Side-Chain Requirements for a Nanobody Against a Pseudomonas HEAT Repeat Protein

A binder at this site had to cover leucine- and proline-rich helices while accommodating the glutamate and arginine side chains among them. Burying nonpolar surface is favorable, whereas burying a charge without a partner is costly. The target was a HEAT repeat domain-containing protein from Pseudomonas, possibly a single domain of it, and the binder was a 120-residue nanobody.

Target sequence: MTCKNATLPEILELSPRLEDADPGVRRLALIELADLELPEALPLLVAALRGDPDPGVRGEAARLLEAWEEDAVVDALCAALADPVPAVADSAAQSLGELKEPAVGRRLLPW

Starting nanobody: QVQLQESGGGLVQAGGSLRLSCAASGSLSSDYIVGWYRQAPGKQRELVAAISSDDDTYYANSVKGRFTISRDNAANTVYLQMNSLKPEDTAVYYCNVLELLRGLNYKRYWGQGTQVTVSS

Here is the predicted structure of the unmutated complex.
Amino acid sequence: MTCKNATLPEILELSPRLEDADPGVRRLALIELADLELPEALPLLVAALRGDPDPGVRGEAARLLEAWEEDAVVDALCAALADPVPAVADSAAQSLGELKEPAVGRRLLPW
Amino acid sequence: QVQLQESGGGLVQAGGSLRLSCAASGSLSSDYIVGWYRQAPGKQRELVAAISSDDDTYYANSVKGRFTISRDNAANTVYLQMNSLKPEDTAVYYCNVLELLRGLNYKRYWGQGTQVTVSS
């Protein structure tokens, strides 16, 4: 990871947009970050799911994380099952259902 | 908890030079990137240059050959030397640290910005 950090300019160019006042700009930035398919972008996607004030952004983050099997991603999606906005919780549940790692089934909470 | 303070901005004529400083307080993990971003009125913020904790560097195409980023570990400070300045370089310049942490966590810190104005 460390030997390539300065060679990830795409993440550095996109990630400040996650602080834009416009939730549409934040949502598009998440999509573009996910399209890079770089594990180094995962903390940014997970942070949006955990704490973006806009449910559209949180829901998009939940959908984008379905491709990743890291324990911290699964934990974040499981926490999102309790999101106060049903559409976000539904997106998290759908993404958990798409994960194929054998241990994921044992980590799913009663939903 | 990291705090960033930029300095060194100001008014300069085209062709001139400025050196921006970003002084960091506090402790960083072993895995971070310091970046200089700029934002002109009505435009999107753009990455100008970056330097990692391993001294790998990046430059935007618009500034290559004119700007140099460097780090002084003893002073806990990152510099942006800006030569051959053009009116198009006019912007507020921001220092930023992206600190990567365990468990898919990160922290980002912004300075308050320093104005660079290049007159023709």

Residues were numbered sequentially along each chain, without an antibody numbering scheme. All structures and binding outcomes were computed, and none was measured. Each round altered the running best and was compared with it.

Round 1. Changing the nanobody's Tyr106 to Trp, in CDR3, weakened predicted binding. The tyrosine had rested against target Pro43, Leu44 and Ala47, but with tryptophan the complex could not be modelled reliably. The larger ring may have fitted this patch poorly, and the starting design remained the running best.

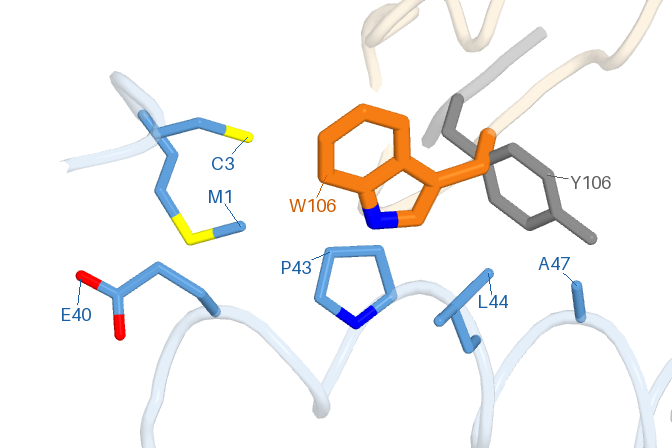
Tyr106 to Trp near target Pro43, Leu44 and Ala47, with the old side chain gray, the new one orange and target residues blue. Here and below, any dashes link polar atoms that lie close in one sampled model; the description keeps to bonds found in a majority of the models.

Round 2. Leu98 to Ile and Asn105 to Tyr, both in CDR3, strengthened predicted binding and were carried forward. Ile98 grazed target Leu12 and Ser15, where leucine had made no consistent contact. Tyr105 lay against target Arg50, replacing the asparagine's hydrogen bond to it. Aromatic rings pair well with arginine, although this round could not apportion the credit.

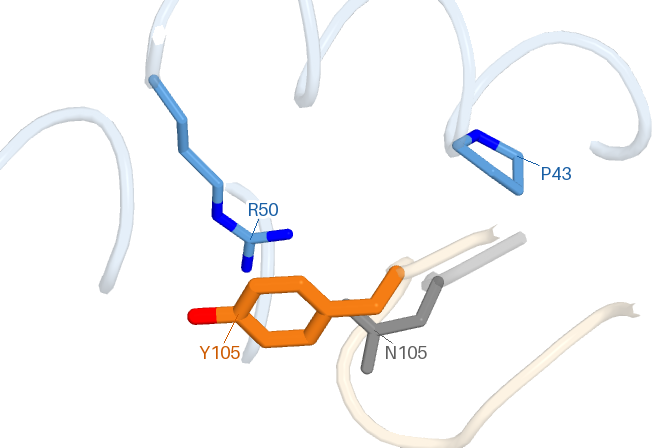
Asn105 to Tyr, with target Pro43 and Arg50.

Round 3. With Tyr105 to Leu, predicted binding was weaker, so tyrosine stayed. Leucine lost the contact with target Arg50, and the backbone hydrogen bonds from nanobody Gly103 and Leu104 to that arginine also disappeared. A new contact between nanobody Ile33 and target Leu8 did not compensate. The ring may have helped hold the arginine against the loop.

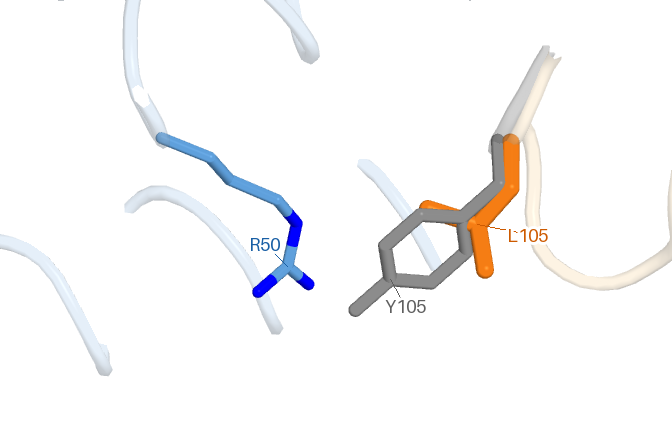
Tyr105 to Leu, with target Arg50.

Round 4. Asp54 to Leu in CDR2, combined with Ile98 to Val, gave weaker predicted binding and was discarded. Leu54 reached target Thr2, but the shorter Val98 lost the light touch on target Leu12 and Ser15. Nanobody Leu47 and Ala50 also parted from target Pro9 and Leu8, respectively. Either change could have loosened this packing.

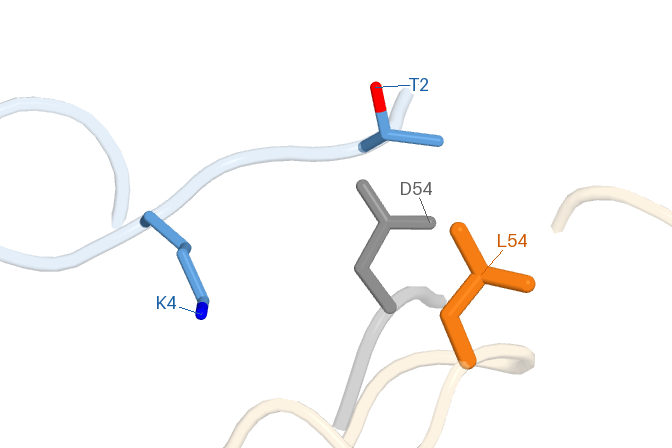
Asp54 to Leu, with target Thr2 and Lys4.

Round 5. Tyr58 to Phe in CDR2 and Arg108 to Tyr in CDR3 made predicted binding far weaker, and neither was kept. Tyr58 had covered target Pro9, while Arg108 had hydrogen-bonded to target Ser15 and formed a salt bridge with Glu19. The variant, lacking both a hydroxyl at 58 and a charge at 108, yielded no dependable binding geometry from which to assign the cause.

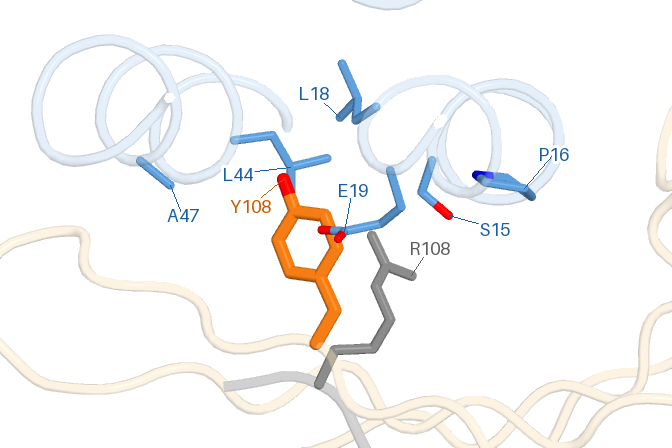
Arg108 to Tyr, with target residues including Ser15, Pro16 and Glu19.

Round 6. Arg108 to Gln also weakened predicted binding, leaving the running best unchanged. Glutamine offered a neutral hydrogen bond to target Glu19 in place of the salt bridge and all the contacts with Ser15. Nanobody Leu104 gained a contact with target Val73, apparently to little benefit.

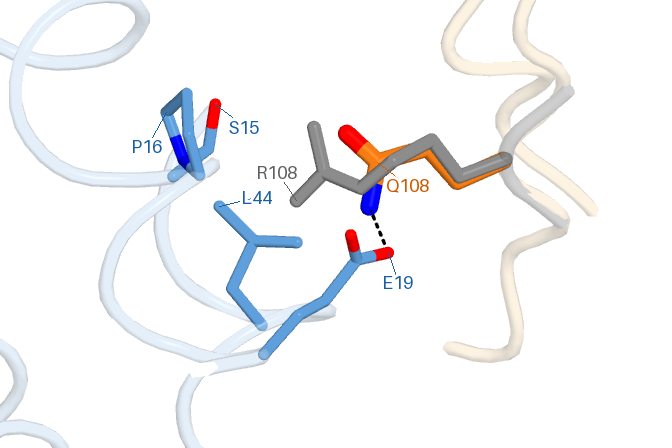
Arg108 to Gln, with target Ser15, Pro16, Glu19 and Leu44.

Round 7. Arg108 to Ser produced stronger predicted binding and entered the running best. Like glutamine, serine gave up the salt bridge and the contacts with target Ser15, retaining only a hydrogen bond to Glu19. The contacts therefore did not explain their opposite outcomes. A short polar side chain may have been easier to accommodate, and a positive charge was evidently dispensable.

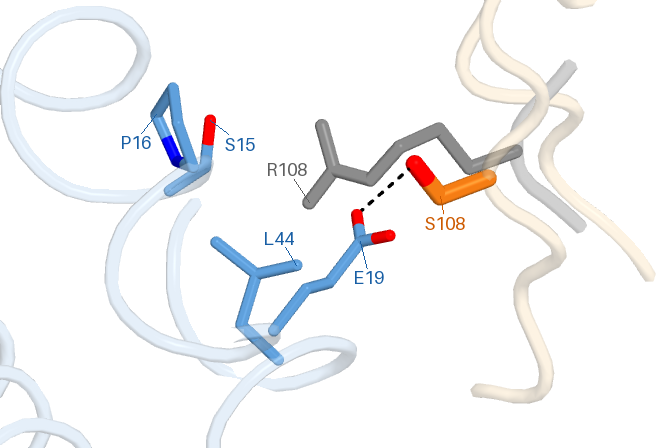
Arg108 to Ser, with target Ser15, Pro16, Glu19 and Leu44.

Round 8. After Tyr106 to Leu, predicted binding was much weaker, and tyrosine was retained. Its packing against target Pro43, Leu44 and Ala47 gave way to a complex too uncertain to interpret. Together with the tryptophan result, this suggested that the patch needed tyrosine's particular shape or hydroxyl as well as nonpolar bulk.

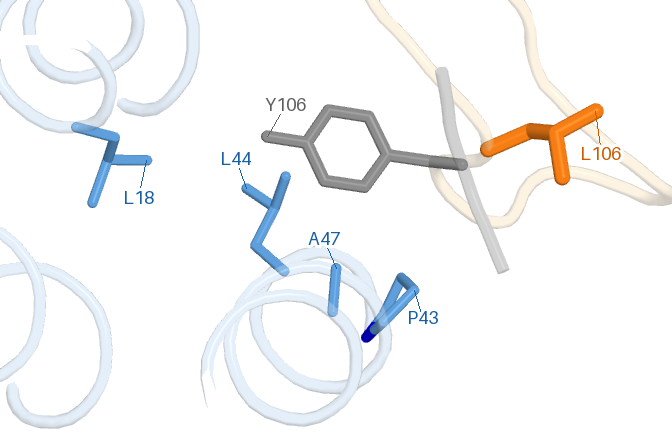
Tyr106 to Leu, with target Leu18, Pro43, Leu44 and Ala47.

Round 9. Asp56 to Phe in CDR2 and Gly103 to Met in CDR3 lowered predicted binding strength and were dropped. Phe56 touched target Asn5 where aspartate had touched Lys4, and Met103 preserved the backbone bond to target Arg50. Elsewhere, nanobody Asp54 lost a salt bridge with target Lys4, and nanobody Ala50 lost target Leu8. These losses suggested a disturbed CDR2, though neither change was tested alone.

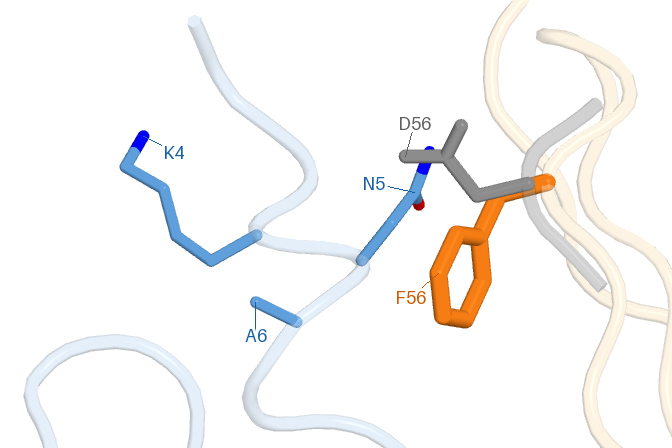
Asp56 to Phe, with target Lys4, Asn5 and Ala6.

Round 10. Asp31 to Glu, in CDR1, left predicted binding essentially unchanged and was not adopted. Aspartate had only brushed target Met1 and Thr2, and glutamate made no persistent contact. This peripheral position seemed to contribute little.

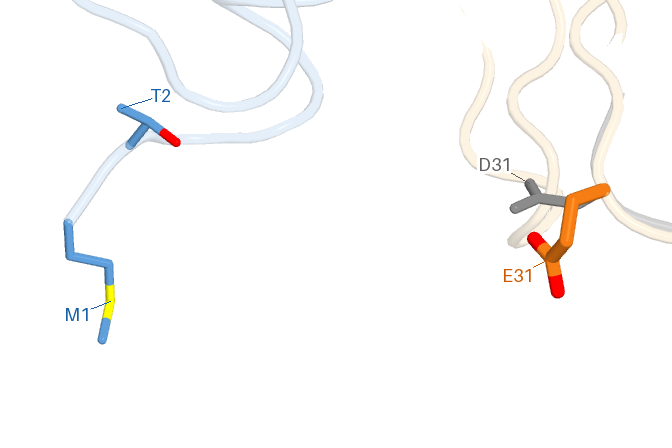
Asp31 to Glu, with target Met1 and Thr2.

Round 11. Asp56 to Tyr made no appreciable difference to predicted binding, so the running best stood. Both side chains lay against target Lys4, which suggested that this contact did not depend on a negative charge at 56.

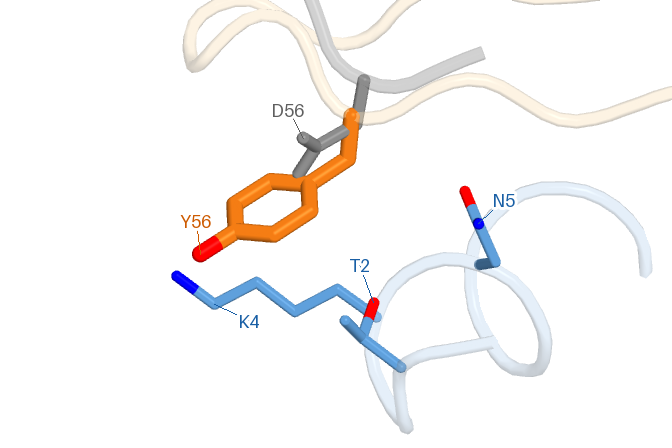
Asp56 to Tyr, with target Thr2, Lys4 and Asn5.

Round 12. Tyr58 to Lys together with Tyr106 to Val left predicted binding far weaker, and both were rejected. They removed the rings that had covered target Pro9 and the Pro43 patch, and no credible complex emerged. Given the earlier results at 106, valine alone might have accounted for this, so the effect of lysine remained unknown.

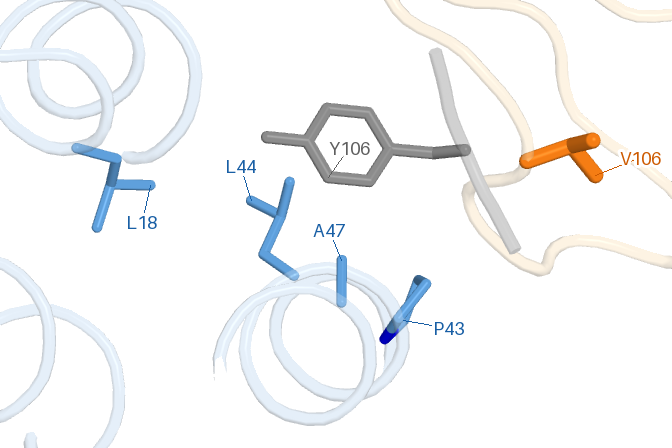
Tyr106 to Val, with target Leu18, Pro43, Leu44 and Ala47.

Round 13. Gly103 to Glu strengthened predicted binding and joined the running best. The backbone bond to target Arg50 persisted, while nanobody Leu104 lost its contact with target Val46. No new contact explained the gain. A negative charge near the arginine may have helped, although no salt bridge appeared.

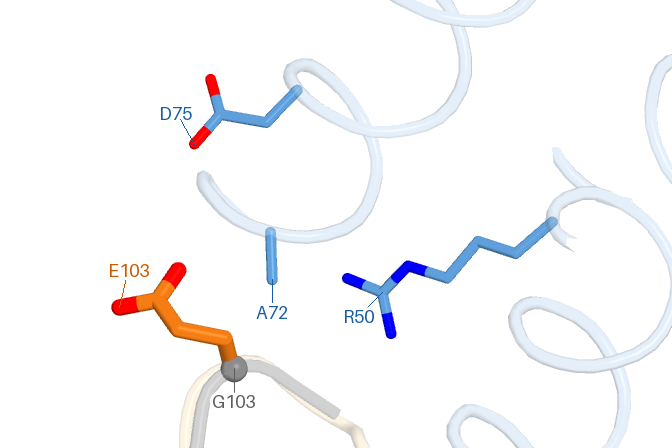
Gly103 to Glu, with target Arg50, Ala72 and Asp75.

Round 14. Ile33 to Leu in CDR1 and Leu100 to Phe in CDR3 gave stronger predicted binding, and both were retained. Leu33 reached target Leu12 in addition to Leu8, and Phe100 settled against target Pro43, where leucine had found no regular partner. Each extended the nonpolar interface, a plausible source of their joint benefit.

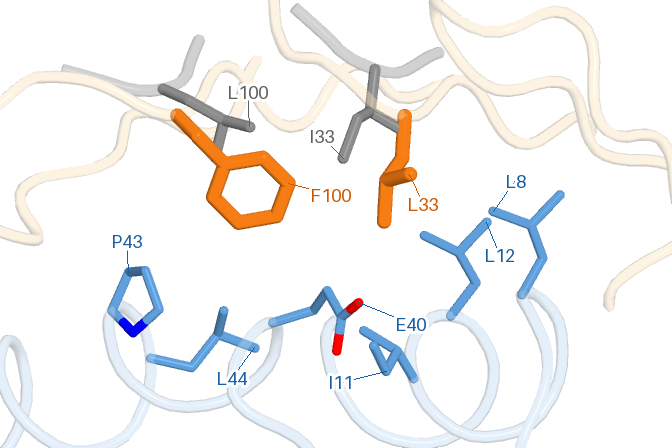
Ile33 to Leu and Leu100 to Phe, with target residues including Leu8, Leu12 and Pro43.

Round 15. Tyr105 to Gly with Ser108 to Gln sharply weakened predicted binding, and the pair was set aside. Glycine scarcely reached target Pro43 and Arg50, and nanobody Leu104 lost its backbone bond to that arginine. Gln108 exchanged serine's hydrogen bond to target Glu19 for one to the Ser15 backbone, and lay against both residues. Earlier rounds gave reason to suspect each change.

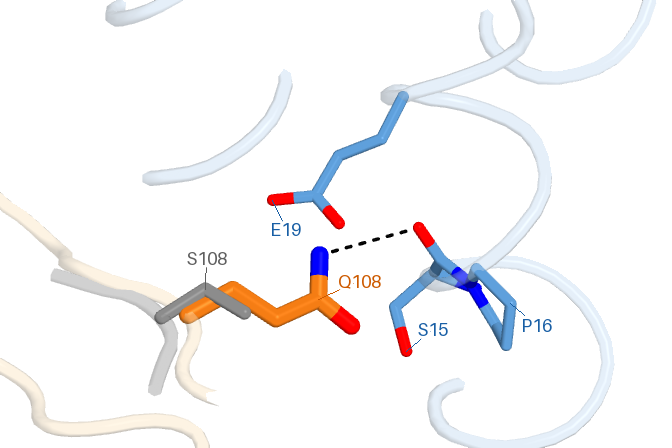
Ser108 to Gln, with target Ser15, Pro16 and Glu19.

Round 16. Under Ser52 to Arg in CDR2 and Phe100 to Ile, predicted binding was weaker, so neither was kept. Arg52 pressed against target Leu8, which serine had only skimmed, and Ile100 still met target Pro43. The contacts did not explain the decline, though a charge beside leucine or the loss of the broad ring could have contributed.

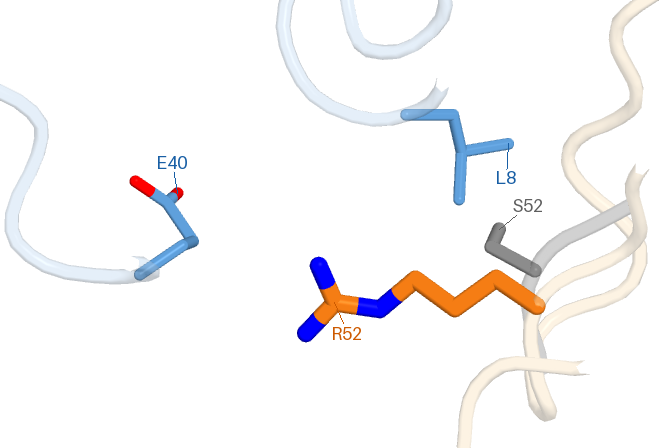
Ser52 to Arg, with target Leu8 and Glu40.

Round 17. Ser52 to Val paired with Tyr105 to Gly resulted in much weaker predicted binding and was not carried forward. Valine made fuller contact with target Leu8, but nanobody Leu33 lost target Leu12, and glycine again left target Arg50 almost untouched. Both variants containing Gly105 had thus fared very poorly, implicating the missing ring without isolating it.

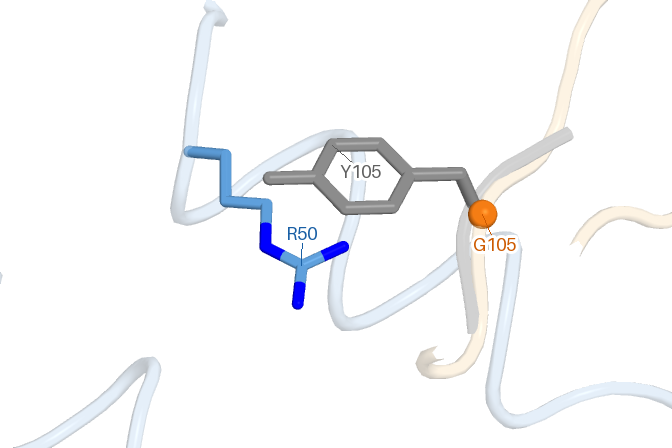
Tyr105 to Gly, with target Arg50.

Round 18. Leu104 to Ile, in CDR3, made predicted binding far weaker, and leucine stayed. Isoleucine preserved the contacts with target Leu42, Pro43 and Ala72 and the backbone bond to Arg50, and added Val46. Nanobody Leu33, Asn96 and Phe100 even gained contacts with target Ile11, Ser15 and Glu40, respectively. These contacts did not account for the result, but branching next to the backbone may have strained the loop.

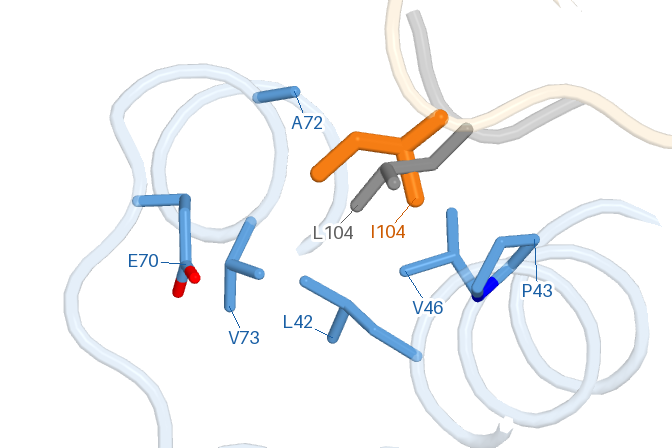
Leu104 to Ile, with target residues including Leu42, Pro43, Val46 and Ala72.

The best design overall came from round 14 and carried Ile33 to Leu, Leu98 to Ile, Leu100 to Phe, Gly103 to Glu, Asn105 to Tyr and Arg108 to Ser. Its predicted binding was far stronger than that of the starting nanobody, and its interface was modelled with confidence.

Final nanobody: QVQLQESGGGLVQAGGSLRLSCAASGSLSSDYLVGWYRQAPGKQRELVAAISSDDDTYYANSVKGRFTISRDNAANTVYLQMNSLKPEDTAVYYCNVIEFLRELYYKSYWGQGTQVTVSS

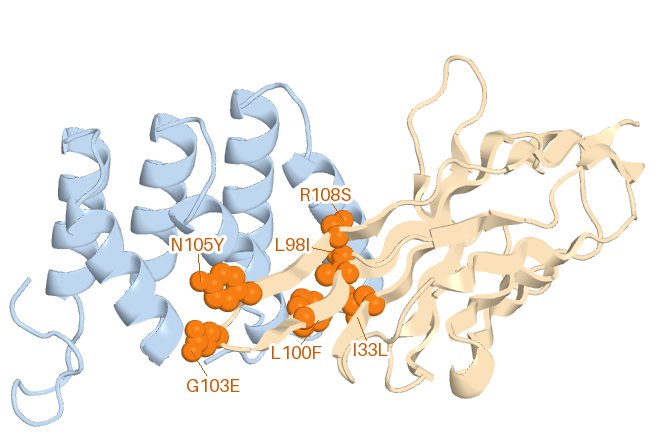
The whole final complex, with the target pale blue, the nanobody pale orange and side chains differing from the start as orange spheres.

The predictions favored a binder that covered two nonpolar patches and paired with the charged residues beside them. Around target Pro43, they favored nanobody Tyr106 and Leu104, with Phe100 supported only by paired changes. At target Arg50, they favored the ring of Tyr105 and backbone hydrogen bonds from Glu103 and Leu104. At target Glu19, the small, polar Ser108 was preferred, alongside a hydrogen bond from nanobody Trp110. The other patch, spanning target Leu8, Pro9, Leu12 and Pro16, was covered by the nonpolar and aromatic side chains of nanobody Leu33, Tyr37, Leu47, Ala50, Tyr58 and Trp110, although none was varied alone.

The predictions argued against replacing either CDR3 tyrosine at 105 or 106, against isoleucine at 104, and against glutamine or arginine in place of serine at 108. Single changes at 31 and 56 made little difference. Additional contacts did not reliably mean stronger predicted binding, and side-chain shape appeared to matter as much as hydrophobicity.